Q: How does a small helical binder hold a surface where greasy side chains lie among charges and exposed loop backbone? The target is a CFEM domain-containing protein from Dothideomycetes.

Target: MHFTSIATLFSVLAVANAQLTYNITQASAPGNMAKYRCLNNSKLKGWLPGCIYDCQVQASMLDGCAAEDFACHCVNHYKYSQLIEPCAIPPGLGGRGHCTVNDLYNARPVVSDMCNFFNATVYKSYEGCPQKLSTAVTYGIIANEGVEITE

Starting minibinder: SQEQILQNSLNFLKKMRPKVPPNEKEQFDRDVAEFQREVEEFKRLNKEGKLSPEEQEKLYEELKQMFYFLAFFH

In silico complex, binder last:
């Protein structure tokens, strides 16, 4: 805890997402295994607005995960989102990006569904896939980056 | 200005509501109401001159992080 101001408590609450959370019924929906099998940048590009996709490519190289390991990105979603959001969000909302409001609205359900799936299944959809996945210490790395929990 | 950015952020959250899944709308509404209270408190403290520039910037950044959490990857 580094602040004593009235609004400081919200900063502390924002880091509380260390544990994997997911909706198992949604993650287990028919077709999801095929949809997310070997998910890479090429598949994802068709699902996201271009400005969001460009920001996600940059974030994927910087969040401590292998670039095309979306199970790692989603498990480490705080770091991943902290890199994407300022890049995507326009100055009128406090960021440095140029995504339109409509781009942001359209991206939210895509990312929410994707990370719900990966939080529930982790690497099950990546069995036998060609892309580089994060190392055997991936959960240790994610835990060490993540999260100051305040309840 | 920081106050205008925070007001724009609040307005964006209200416009986002139709994209929130039905089972999350009640929690979303509570979170937006709390964000609104914090933005109004920030504006009040500024008007009353109770924040140093350093405190003002720190509080603004904290509210911006709350907005990011509520808006895009919640």
């Amino acid at each position: 805890m580094h602040f004593t101001s009235i609004a400081t408590l919200f900063s502390v609450l924002a880091v509380a997402n260390a544990q994997l959370t997911y909706n198992i019924t949604q993650a287990s929906a028919p077709g999801n295994m095929a949809k997310y099998r070997c998910l890479n940048n090429s598949k994802l590009k068709g699902w996201l607005p271009g400005c969001i996709y460009d920001c996600q490519v940059q974030a994927s190289m910087l969040d401590g995960c292998a670039a095309e390991d979306f199970a790692c990105h989603c498990v480490n979603h705080y770091k991943y989102s902290q890199l994407i959001e300022p890049c995507a969000i326009p100055p009128g909302l406090g960021g440095r990006g140029h995504c339109t409001v409509n781009d942001l609205y359209n991206a939210r359900p895509v990312v929410s569904d994707m990370c719900n799936f990966f939080n529930a299944t982790v690497y099950k959809s990546y069995e036998g896939c060609p892309q580089k996945l994060s190392t055997a210490v991936t959960y240790g790395i994610i835990a060490n980056e993540g999260v100051e929990i305040t309840e | 200005s920081q106050e205008q950015i925070l007001q724009n952020s609040l307005n964006f959250l209200k416009k986002m509501r139709p994209k929130v899944p039905p089972n999350e709308k009640e929690q979303f509404d509570r979170d937006v109401a709390e964000f609104q209270r914090e933005v109004e408190e920030f504006k009040r403290l500024n008007k009353e001159g109770k924040l140093s520039p350093e405190e003002q910037e720190k509080l603004y950044e904290e509210l911006k992080q709350m907005f990011y959490f509520l808006a895009f990857f919640h």

A: It has to cover the nonpolar patches while giving buried polar groups a partner. All structures and outcomes here are computed, not measured. Each variant is compared with the baseline, the best design so far.

Q: With binder substitutions F to I at position 12, M to N at 16 and F to Q at 72, how does binding compare with the start?

A: It is predicted to be far worse, with no reliable pose. The original side chains cover target residues including I89, L93, L104 and Y105. Lost nonpolar packing is a plausible cause, though no single substitution can be blamed.

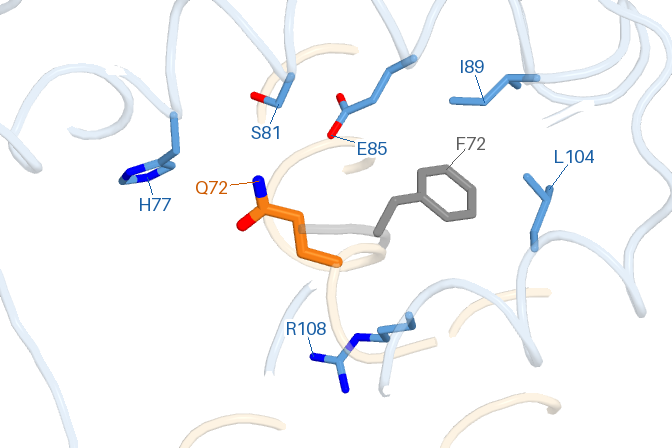
F to Q at 72 near target E85, I89 and L104, overlaid on the earlier pose, with the old side chain gray, the new orange and target residues blue. These views use one predicted model apiece and draw its polar contacts as dashes; some don't hold up in repeat predictions, and the text doesn't count them.

Q: Does N to H at position 23 bind more tightly or more loosely?

A: More tightly, in the prediction. The asparagine has no steady partner, whereas histidine rests against target N23 and Q26, perhaps because its ring offers a broader polar surface. This becomes the baseline.

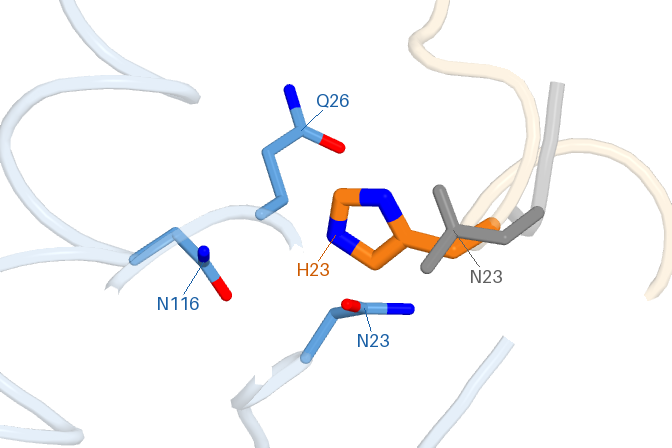
N to H at 23 near target N23 and Q26, with the old binder overlaid on the new pose.

Q: Would H to A at position 23, E to Y at 34 and M to I at 66 bind less well?

A: Yes, weaker binding is predicted. Alanine only grazes target N23, tyrosine trades packing on target L9 for glancing contact with F10 and L13, and isoleucine loses methionine's contact with L13.

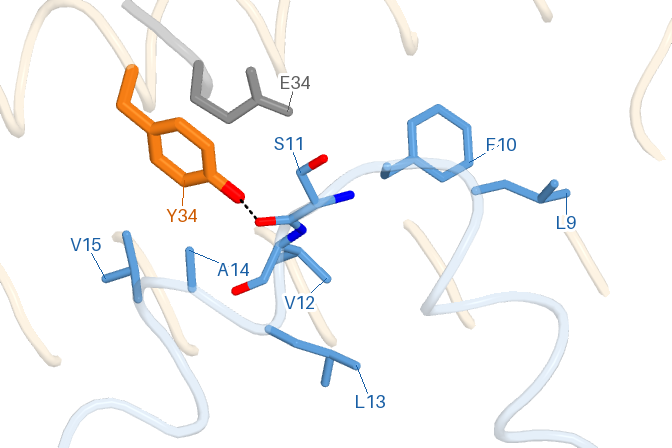
E to Y at 34 near target L9, F10 and L13.

Q: Are H to N at position 23, E to Q at 24 and K to Y at 64 expected to increase affinity?

A: No, a large decrease is expected, and the pose is uncertain. In the baseline, binder E24 forms a salt bridge with target R108, which neutral glutamine cannot do. The histidine's packing and the lysine's hydrogen bond to the target G94 backbone are also at stake.

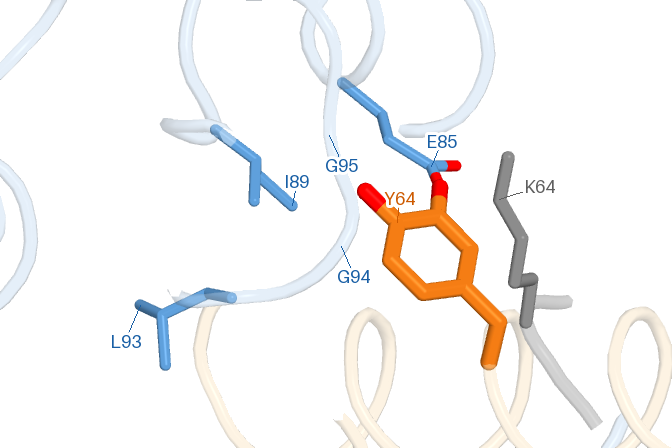
K to Y at 64 near target L93, G94 and G95.

Q: With I to H at position 5, E to S at 24 and E to Y at 41, is binding tightened or loosened?

A: Greatly loosened, as modelled, with no dependable pose. Binder E41 has no steady contact to lose, so the likelier causes are removing the salt bridge to target R108 and replacing the isoleucine against target L93 with a polar ring.

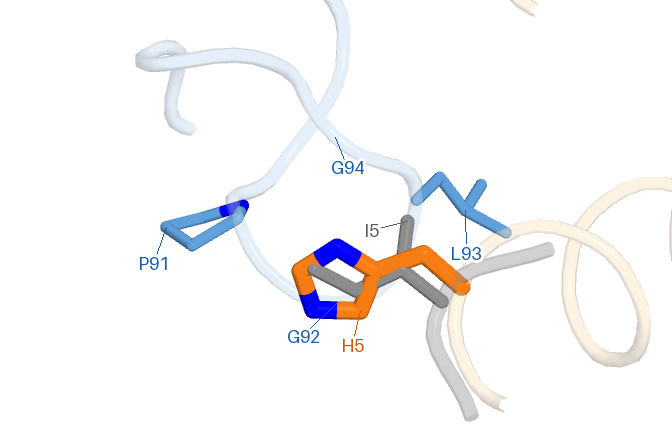
I to H at 5 near target G92, L93 and G94.

Q: Would N to Q at position 8, Q to S at 65 and A to K at 71 cost the binder its grip?

A: No, its predicted grip stays about the same. Position 8 loses its hydrogen bond to the target G92 backbone, while serine still bonds to target Q82. Lysine keeps the backbone bond to target R108 and adds packing on E85 and L104, so gains may offset losses.

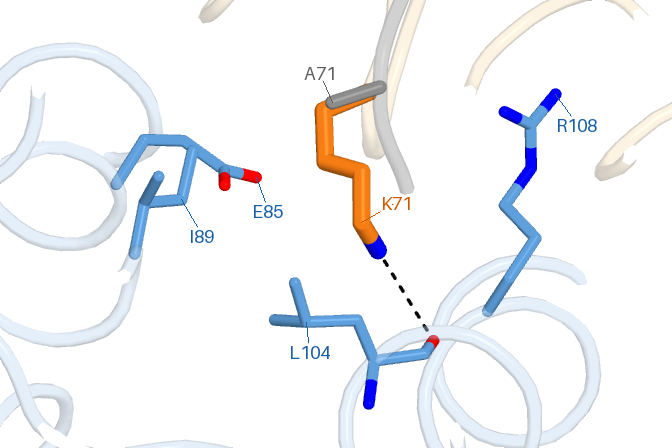
A to K at 71 near target E85, L104 and R108.

Q: Following L to M at position 63, how does binding compare?

A: It is predicted to be comparable. Leucine only brushes target F10 and methionine finds no steady partner, so little seems to depend on this side chain's contacts.

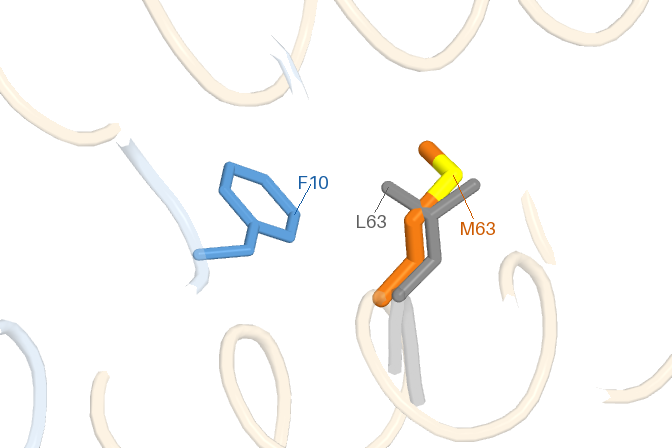
L to M at 63 near target F10.

Q: Is binding tighter or looser with H to T at position 23?

A: Looser, by prediction. Threonine contacts target E151 instead of N23 and Q26, and contacts elsewhere with target L9, L13 and Y80 disappear. A short, branched side chain apparently cannot stand in for the ring.

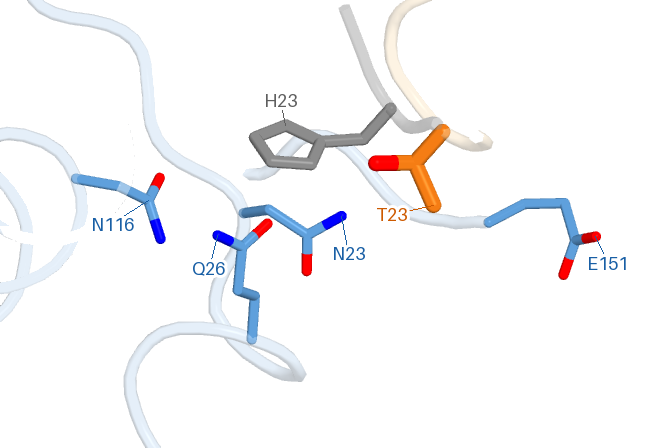
H to T at 23 near target N23, Q26 and E151.

Q: Would K to A at position 19, F to G at 42 and K to R at 64 bind less well?

A: No, it is predicted to bind about as well. Alanine still meets target Y105, and position 42 has no steady target contact either way. Arginine stays against target G94, though without lysine's hydrogen bond.

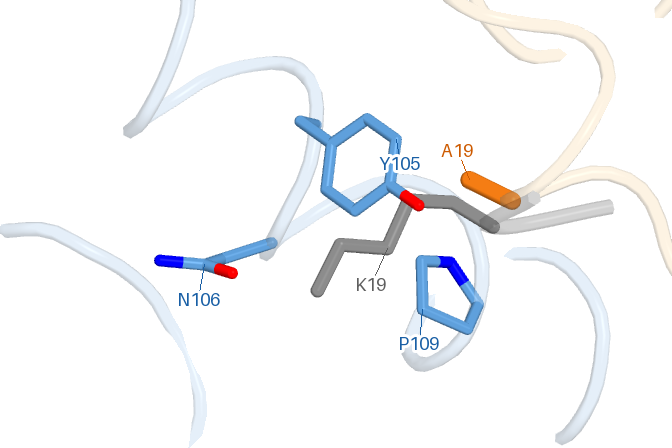
K to A at 19 near target Y105, N106 and P109.

Q: Should K to L at position 19 increase affinity?

A: No real change is expected. The pose shifts, but leucine lies against target Y105 as lysine and alanine do, suggesting that this contact needs no positive charge.

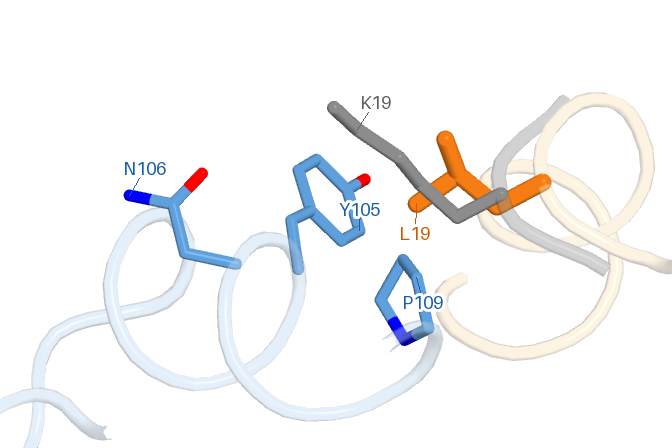
K to L at 19 near target Y105, N106 and P109.

Q: Do K to N at position 15, L to F at 59 and F to L at 69 tighten or loosen binding?

A: They loosen it sharply in the prediction. The original residues meet target Y105, I6, and L13 with N17, respectively. Without a trustworthy new pose, the contacts cannot show which change matters.

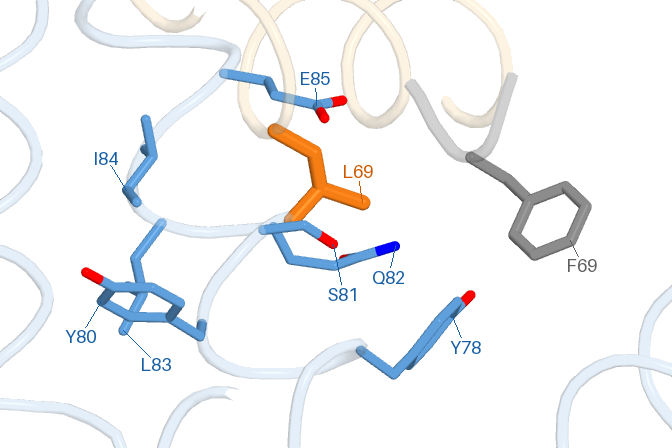
F to L at 69 near target Y78, S81 and Q82, overlaid on the earlier pose.

Q: Would the binder lose grip with E to F at position 38?

A: No, the modelled grip is much the same. Both side chains lean on target L9, and binder E34 loses its own contact there. The extra hydrophobic surface brings no evident benefit.

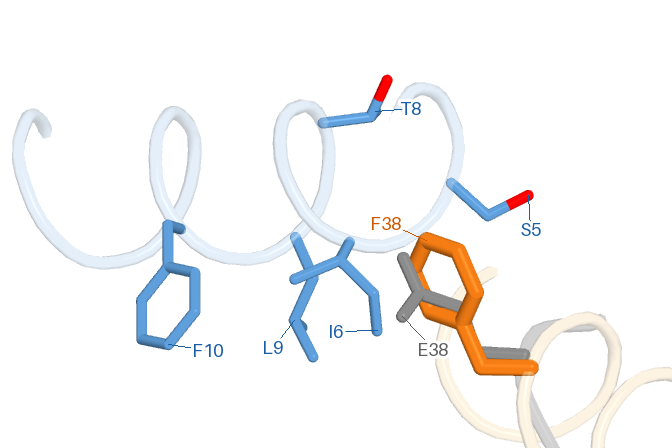
E to F at 38 near target I6, L9 and F10.

Q: After K to R at position 15, H to N at 23 and F to M at 73, how does binding compare?

A: It is predicted to be worse. Arginine only skims target Y105, and asparagine only skims target N23, where their predecessors pack. Methionine keeps target S81 and V111 but exchanges Y80 and I84 for H77. Any of these could contribute.

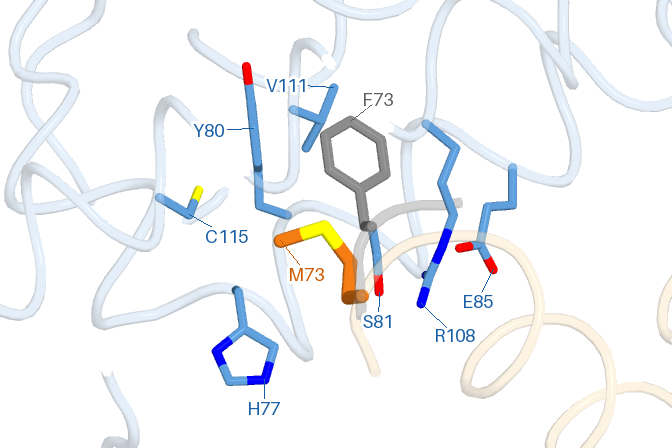
F to M at 73 near target H77, Y80, S81 and V111.

Q: Do M to Q at position 16, Y to T at 60 and F to Q at 73 give tighter or looser binding?

A: Looser, as computed, although position 16 keeps its packing and adds a hydrogen bond to target R108. Position 60 loses a faint contact with target G94. Position 73 leaves target Y80, S81, I84 and V111 for Y78, possibly because an amide suits that largely nonpolar patch poorly.

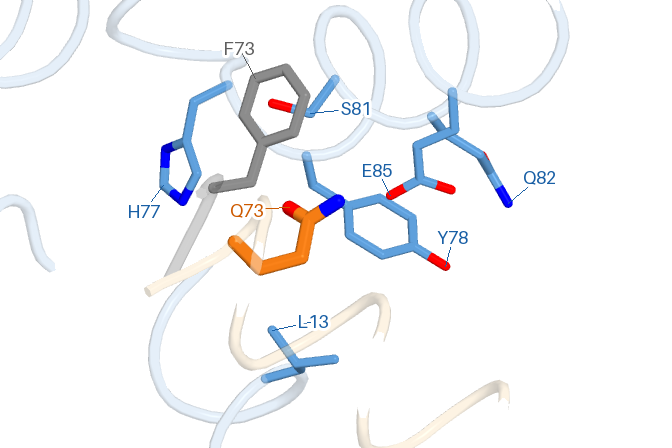
F to Q at 73 near target H77, Y78 and S81, with the old binder overlaid on the new pose.

Q: Would M to Y at position 16, E to W at 62 and F to M at 69 bind less well?

A: Yes, far less well by prediction, with no convincing pose. The baseline methionine lies against target Y105 and R108, the glutamate against F10, and the phenylalanine against L13 and N17. The new rings may crowd the interface, but that is conjecture.

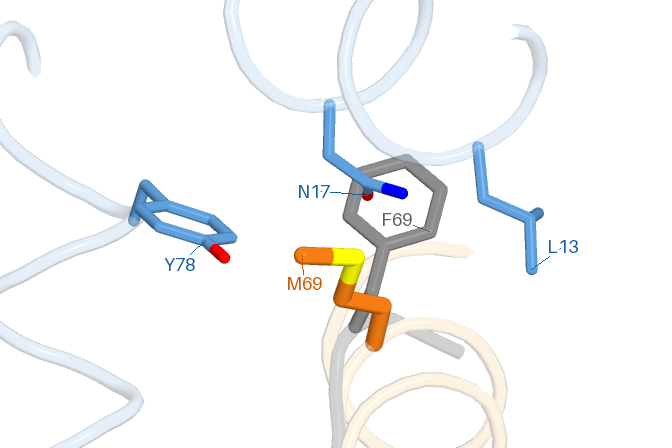
F to M at 69 near target L13, N17 and Y78.

Q: Are E to Q at position 38, F to G at 72 and F to L at 73 expected to increase affinity?

A: Yes, a large increase is expected, and this becomes the baseline. Position 38 lets go of target L9, and glycine gives up the ring's packing on target I52, E85, I89 and L104. Leucine drops target Y80, S81 and V111, keeps I84, and gains packing and a backbone hydrogen bond with E85. Binder H74 now reaches target S81. Glycine's flexibility may let the tail settle better, but no variant separates these substitutions.

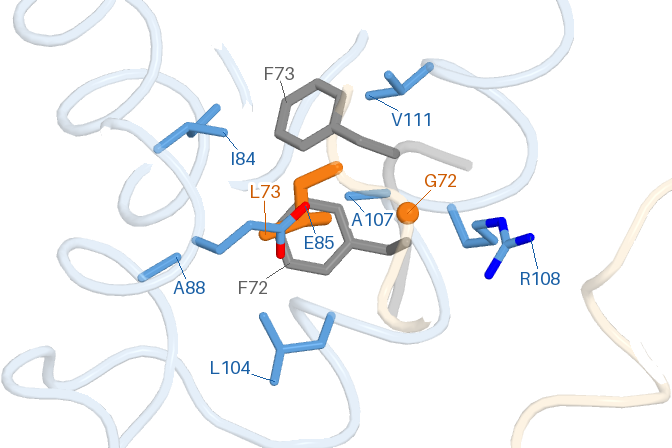
F to L at 73 and F to G at 72 near target I84, E85 and R108.

Q: Which design is best overall?

A: The one carrying H23, Q38, G72 and L73, which is predicted to bind far better than the start and has a confidently modelled interface: SQEQILQNSLNFLKKMRPKVPPHEKEQFDRDVAEFQRQVEEFKRLNKEGKLSPEEQEKLYEELKQMFYFLAGLH

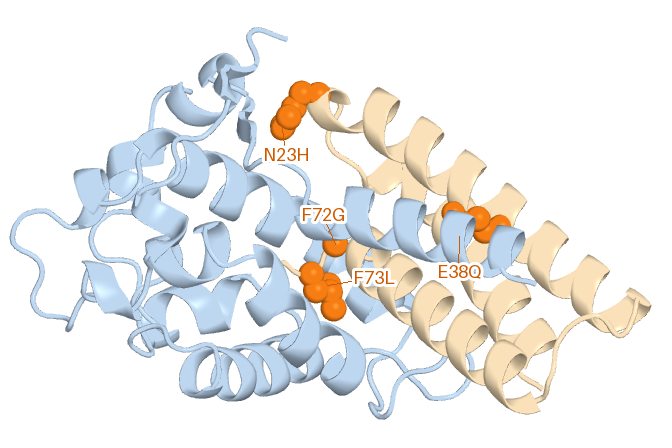
The final complex, with the target pale blue, the binder pale orange and side chains that differ from the start as orange spheres.

Q: What does this target want from a binder?

A: The predictions favor nonpolar side chains at binder positions 5, 12 and 67 around target L93, with binder F12 and M16 against target Y105 and binder Y68 across target E85, I89 and the G94 loop. They also favor an acid at binder position 24 for target R108, which takes hydrogen bonds from the binder backbone too. These preferences are inferred from contacts and grouped substitutions.

Histidine at binder position 23 has the most direct support, outranking both asparagine and threonine. In the tail, glycine at 72 with leucine at 73 is favored, in a design that also has glutamine at 38. Positions 19, 38 and 63 tolerate the replacements tried. The predictions argue against replacing that histidine and, less certainly, against neutralizing position 24 or putting glutamine at 72 or 73.